Mutations in a minibinder against a Polaromonas phospholipase/carboxylesterase/thioesterase domain-containing protein

The starting design is a 71-residue minibinder that lays one strand alongside a strand of its target, a phospholipase/carboxylesterase/thioesterase domain-containing protein from Polaromonas, and sets two helices against the target's C-terminal segment. All structures and binding outcomes here are computed predictions, not assay results.

Target sequence: MTTLPTNPCAVETIELLSGAESPRPLFVLLHDAGGTALDMLELGNRLGDAFAQASVLIPEGLSLPSVDAPVSADALAQAVRALADYLRAQQQRFNVLQSDTALLGLGAGASLALALSDAHDGLAGRVLSFGGCYAAWPARAPALTTLHFLHGNQDAVVPVARIRHDFVHLMELGADATLDVASTLAHALHPALMDQAITRLQTCVPLRFWKAL

Starting binder sequence: MEPIDFTVSLERRMPDVSADASLAEIREAVLASRVPPDAAEEKVSGPPVDARGLTPAQRAVYERVLAAYRS

Here is the predicted structure of the unmutated complex.
Amino acid sequence: MTTLPTNPCAVETIELLSGAESPRPLFVLLHDAGGTALDMLELGNRLGDAFAQASVLIPEGLSLPSVDAPVSADALAQAVRALADYLRAQQQRFNVLQSDTALLGLGAGASLALALSDAHDGLAGRVLSFGGCYAAWPARAPALTTLHFLHGNQDAVVPVARIRHDFVHLMELGADATLDVASTLAHALHPALMDQAITRLQTCVPLRFWKAL
Amino acid sequence: MEPIDFTVSLERRMPDVSADASLAEIREAVLASRVPPDAAEEKVSGPPVDARGLTPAQRAVYERVLAAYRS
């Protein structure tokens, strides 16, 4: 039985704080199965460089046990609840809107972030997946969450065919999503994928904004 | 050293509207510009951009929209 922390303040977190009174955006980075928060540090530094007003949080242990193995519905729901509690506490702590929160994950961390967006639409306004996939397909597209998938064509952990299949399903549901597949890359948080993610964050205006005009 | 190529899939692209278009006109064009899922993939060389290949007029429109979104 895996016990996840219910108190977000107890979750060990690497914090890269901008010093702004109210960070915009708040970035939360989720490491892969078998990894650590330090694995996400380079991405955190690049985000801080690209977004001077942002703060970056890198929690330890908010992930799934595997990206490519079945996760029970109960285990998935428990992990999603822990992540949701963490996000809400940090949003309150930093006085940050859900729409100004972006969740970025590698592998199993990405799969958890995707599941979060299915269960809690809009709790993070953006979800970026590096080499992740859906643990369970969503029944409907999130209306308040913009999704960005970054993937290596040679990823041996999550084959590109799987994410292309997930993406077709999302498009059929009408999701606000992008998929970028890099021709030579494997399962890794590679600089080219990180640059692409930053480009998506800087240039993609969410569909929900267009609909609200 | 070979550049990294991307295959890019997206639901919508920046519409071809004048720099003088109102935000309402741009909104209507964006909502009408949905790319079908089976035609969405595009192979590109170098870093992928949803804004790459924009004319100066399209970029001006895009920057107005970003400013409105961020305000």

Binder Asp5, Thr7 and Ser9 pair through their backbones with target Ser183, Val181 and Leu179. The helices cover target Val205, Phe209 and Trp210, while binder Glu41 and Asp50 form salt bridges with target Arg164 and Arg200. Each candidate mutates the current lead, initially this design.

The first candidate changes valine 30 to tyrosine, where the first helix rests against target Trp210. Given this mutation, the variant is expected to far surpass the starting design in binding, and it becomes the current lead. Tyr30 keeps the contact, and binder Met14 and Leu31 now reach target Trp210 and Lys211, respectively. The aromatic ring probably covers the tryptophan more fully than valine can.

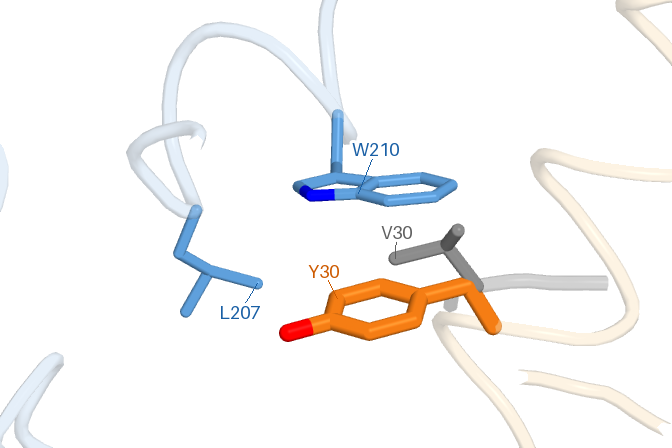
Valine 30 to tyrosine, with the old side chain in gray, the new one in orange, and target Leu207 and Trp210 in blue. Throughout, dashed lines are the polar contacts of just the one model drawn; only those that persist from model to model count as bonds in the text.

Arginine 12 to isoleucine and leucine 31 to phenylalanine alter a loop residue touching target Leu207 and a helix residue touching target Lys211. With both in place, predicted binding is far weaker than for the current lead. Phe31 spreads across target Leu207, Trp210 and Lys211, but Ile12 has no lasting contact. The added packing apparently fails to compensate, although either mutation could be responsible.

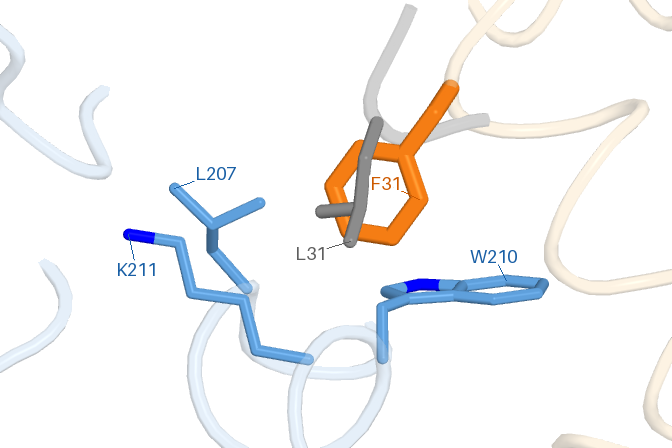
Leucine 31 to phenylalanine beside target Leu207, Trp210 and Lys211.

Aspartate 5 to arginine comes with aspartate 50 to glutamate. Asp5 pairs with target Ser183, while Asp50, in a loop, bonds to target Arg200, Thr203 and Cys204. As a result of the pair, much of the modelled affinity is lost. Arg5 retains the backbone bonds, but Glu50 disengages and the binder shifts. Glutamate keeps the charge, so its extra length may be what fits poorly.

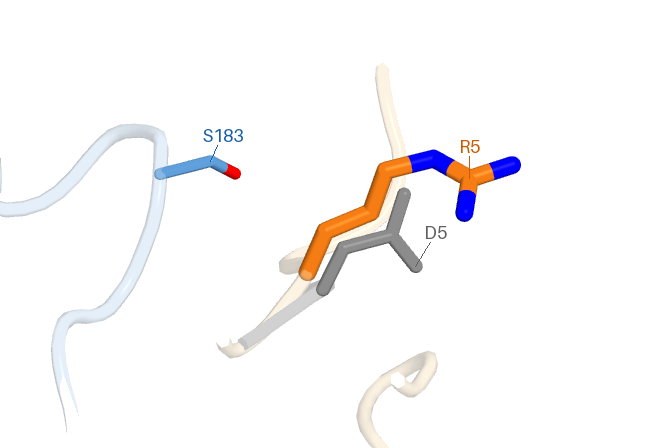
Aspartate 5 to arginine beside target Ser183.

In the second helix, valine 65 to serine and leucine 66 to histidine replace residues that both touch target Val205, with Val65 also meeting Trp210 and Leu213. With these mutations, the binder is predicted to grip the target far worse. No reliable bound arrangement emerges. Polar side chains probably suit this hydrophobic patch poorly, though their separate effects are unknown.

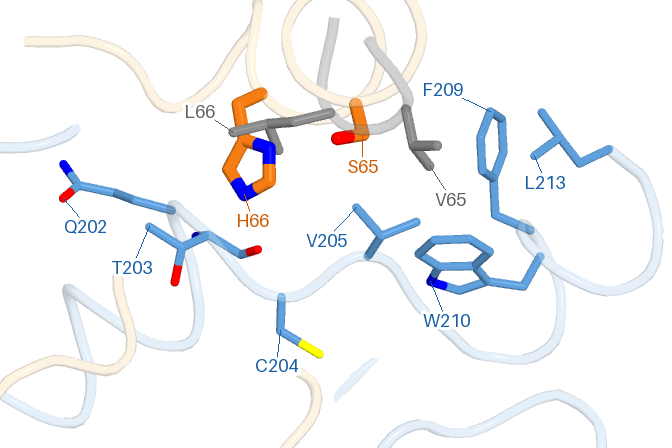
Valine 65 to serine and leucine 66 to histidine, laid onto the earlier pose near target Val205, Phe209, Trp210 and Leu213.

Arginine 27 to glutamate alters a first-helix residue that lies against target Lys211 and Leu213 and hydrogen-bonds to the Lys211 backbone. Per the model, this mutation probably impairs recognition severely. The binder can no longer be placed with confidence. A likely reason is that glutamate cannot donate a hydrogen bond to a backbone carbonyl and brings negative charge close to those oxygens.

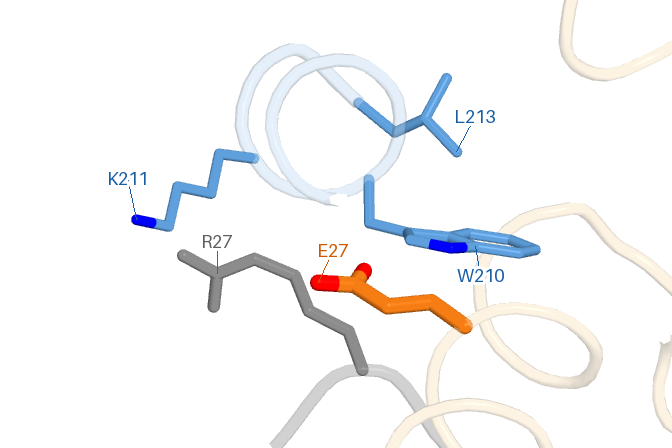
Arginine 27 to glutamate with target Trp210, Lys211 and Leu213.

Glutamate 11 to leucine and proline 37 to valine change two loop residues on target Met171, the proline also touching Val168. Given these mutations, the variant is expected to fall far short of the current lead in binding. Its position on the target is uncertain. Losing proline's rigidity may loosen the loop, but the leucine could also contribute.

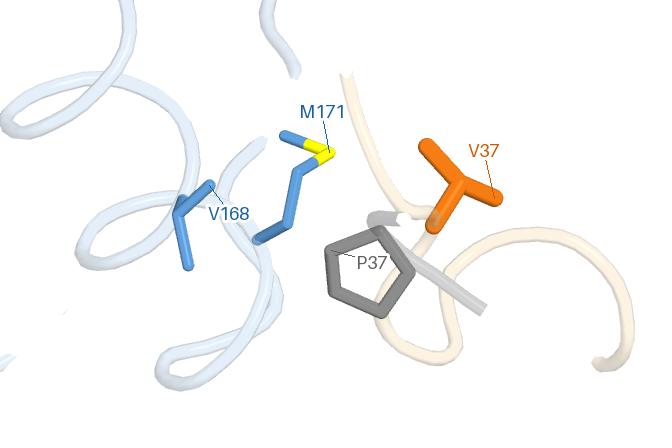
Proline 37 to valine, laid onto the earlier pose beside target Val168 and Met171.

Glutamate 11 to tyrosine and leucine 31 to alanine replace residues touching target Met171 and Lys211, respectively. With both in place, computed binding is much weaker than for the current lead. Neither new side chain holds a contact, and binder Arg27 loses its bond to the target Lys211 backbone. Alanine is plausibly too short and tyrosine awkwardly shaped, but the effects cannot be separated.

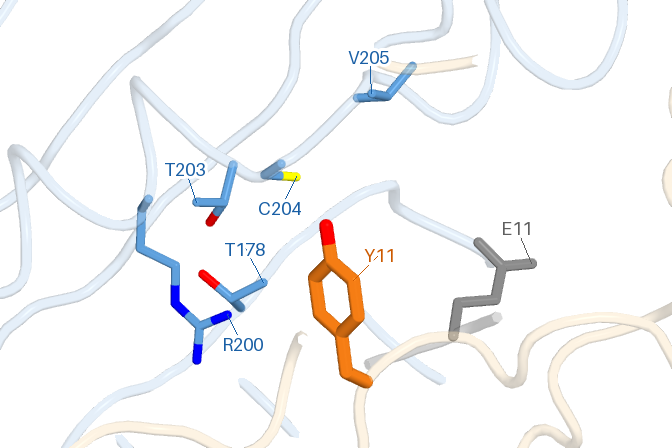
Glutamate 11 to tyrosine, with the old binder laid onto the new pose and target Thr178, Arg200, Thr203, Cys204 and Val205 drawn.

Serine 9 to tyrosine changes a strand residue that pairs with target Leu179 and sits against it and Phe167. As a result, predicted affinity drops sharply. The model finds no dependable way to seat the binder, which suggests that the ring is too bulky for this space and disrupts strand pairing.

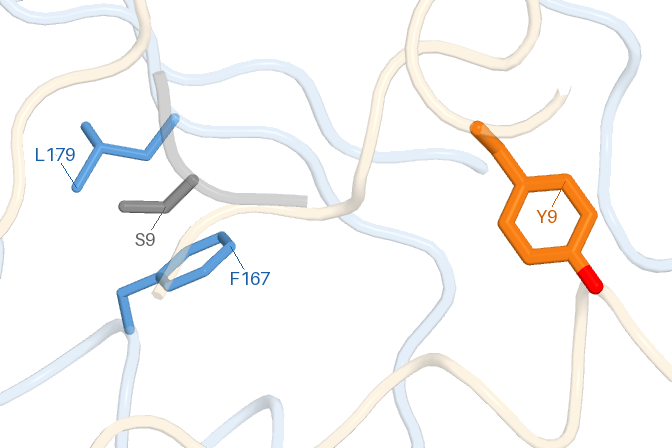
Serine 9 to tyrosine, laid onto the earlier pose beside target Phe167 and Leu179.

Aspartate 5 to arginine, opposite target Ser183, returns with serine 22 to threonine, at a loop position with no steady partner. With these mutations, the binder is predicted to grip about as well as the current lead, which is retained. Arg5 keeps the backbone bonds and Thr22 stays free. This tolerance points to Glu50 as the likelier cause of the loss when Arg5 accompanies it.

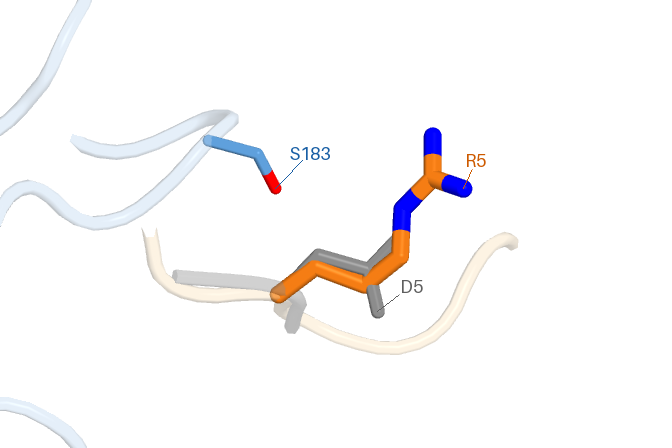
Aspartate 5 to arginine opposite target Ser183.

Aspartate 5 to serine and tyrosine 30 to serine alter the partners of target Ser183 and Trp210. Per the model, the pair probably impairs recognition greatly. No trustworthy complex results. Removing the ring from Trp210 seems the more likely cause, since position 5 interacts through its backbone.

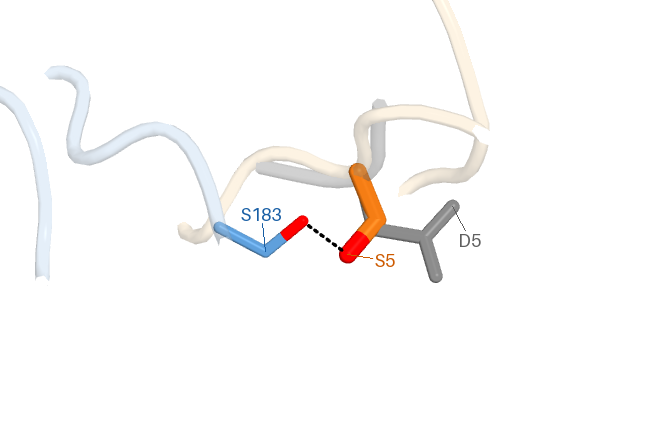
Aspartate 5 to serine with target Ser183.

Aspartate 5 to asparagine, alone, removes the charge opposite target Ser183. Given this mutation, the variant is expected to roughly equal the current lead in binding, and it is not carried forward. The backbone bonds persist, consistent with this side chain mattering little.

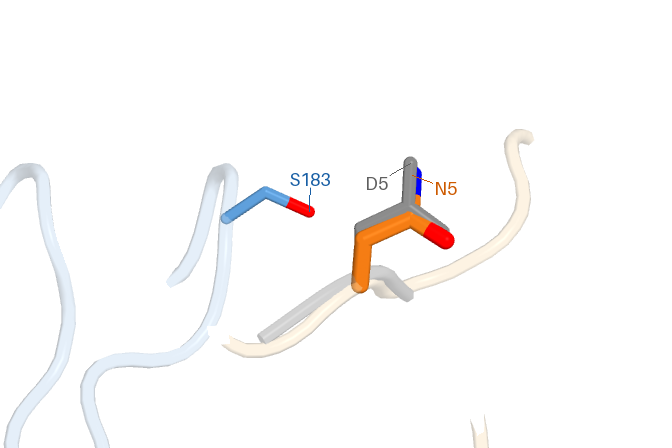
Aspartate 5 to asparagine beside target Ser183.

Phenylalanine 6 to tryptophan comes with valine 49 to aspartate. Phe6 sits between the target's strand (Asp180, Val181, Ala182) and a helix (Ala192, Gln196), while Val49, in a loop, touches target Thr199. With both in place, predicted binding is far stronger, and this candidate becomes the current lead. Trp6 keeps those contacts and adds target Leu193, whereas Asp49 only grazes target Thr199, Arg200 and Thr203. The larger ring may fill the groove better, and the acid may complement Arg200, but neither is tested alone.

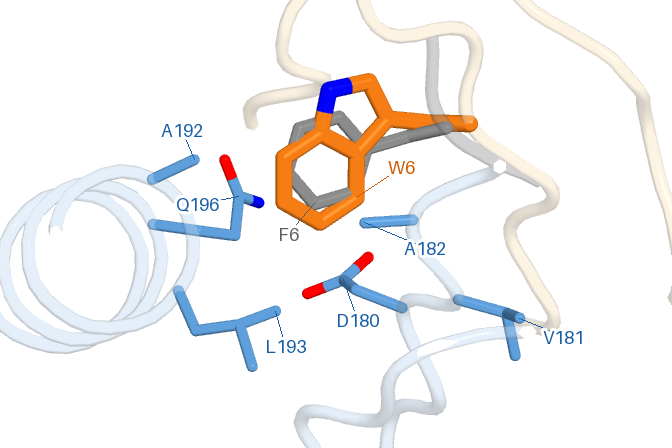
Phenylalanine 6 to tryptophan among target Asp180, Val181, Ala182, Ala192, Leu193 and Gln196.

Arginine 27 to glutamine replaces a residue that now touches target Lys211 and Leu213 and bonds to the Leu213 backbone. As a result, modelled affinity is essentially neither gained nor lost, and the current lead keeps arginine. Gln27 bonds to the backbones of target Trp210 and Lys211. Set beside the glutamate result, this suggests that donating a hydrogen bond matters more than positive charge.

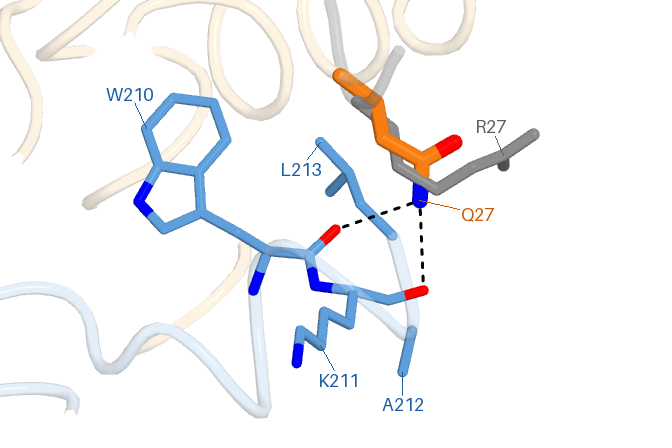
Arginine 27 to glutamine beside target Trp210, Lys211, Ala212 and Leu213.

Leucine 10 to lysine and aspartate 50 to glutamate change loop residues, the former touching target Thr178 and the latter Arg200, Thr203 and Cys204. With these mutations, the binder is predicted to grip far worse. Both positions lose their hold and the binder moves. Lys10 may contribute, but a second disengagement of Glu50 supports a need for the shorter acid.

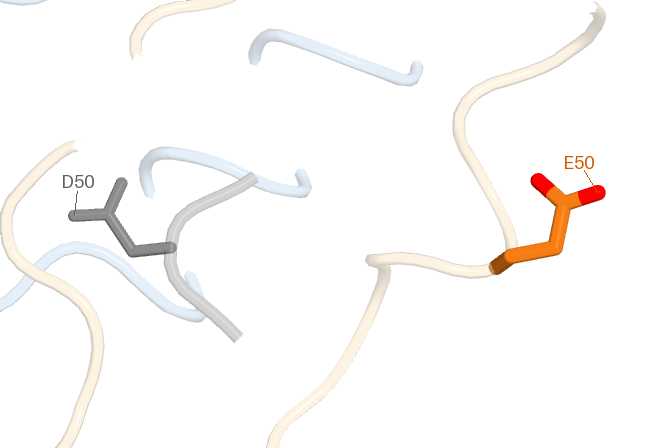
Aspartate 50 to glutamate, with the old binder laid onto the new pose and no target residue near enough to draw.

Glutamate 2 to lysine reverses a charge near the binder's N-terminus that only brushes target Thr184. Per the model, it probably leaves recognition intact, and the current lead stands. Lys2 makes the same marginal contact, so charge seems unimportant here.

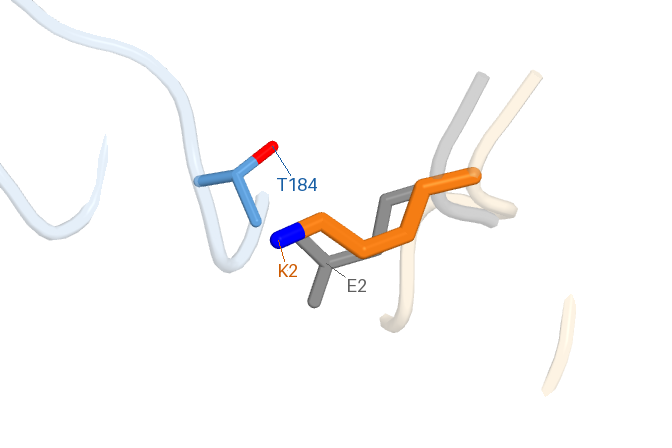
Glutamate 2 to lysine near target Thr184.

Arginine 34 to valine and alanine 68 to leucine alter a loop residue bonded to the target Met171 backbone and a second-helix residue touching target Phe209. Given both, the variant is expected to surpass the current lead in binding, and it takes that place. Val34 has no lasting contact, Leu68 stays on Phe209, and binder Asp50 regains a bond to the target Cys204 backbone. Leucine may cover the ring better than alanine, though the gain belongs to the pair.

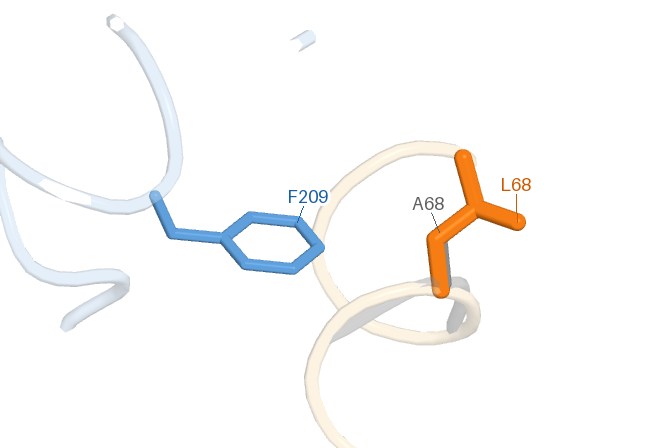
Alanine 68 to leucine beside target Phe209.

This candidate is the best of the series, with a confidently modelled interface and predicted binding far above that of the starting design. It carries Trp6, Tyr30, Val34, Asp49 and Leu68.

Final binder sequence: MEPIDWTVSLERRMPDVSADASLAEIREAYLASVVPPDAAEEKVSGPPDDARGLTPAQRAVYERVLALYRS

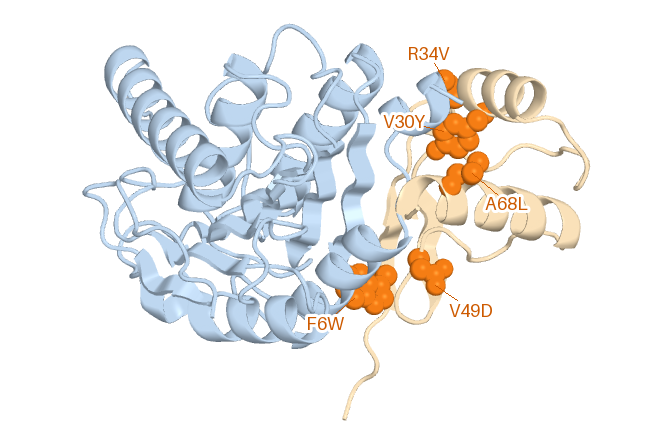
The final complex, with the target in pale blue, the binder in pale orange and side chains that differ from the start as orange spheres.

The predictions favor a binder that pairs its strand with target Leu179 through Ser183, keeping a large aromatic at binder position 6 and a small residue at 9. Against the target's C-terminal segment, they favor an aromatic at 30, a hydrogen-bond donor at 27, and hydrophobic side chains at 65, 66 and 68. Aspartate appears to suit position 50, facing target Arg200. Binder Glu11, Arg12, Leu31 and Pro37 are best retained, although that evidence comes only from paired mutations, while positions 2, 5 and 22 appear tolerant. The changes to avoid are bulk at 9, an acid at 27, a longer acid at 50, and polar replacements for the residues covering target Val205 and Trp210.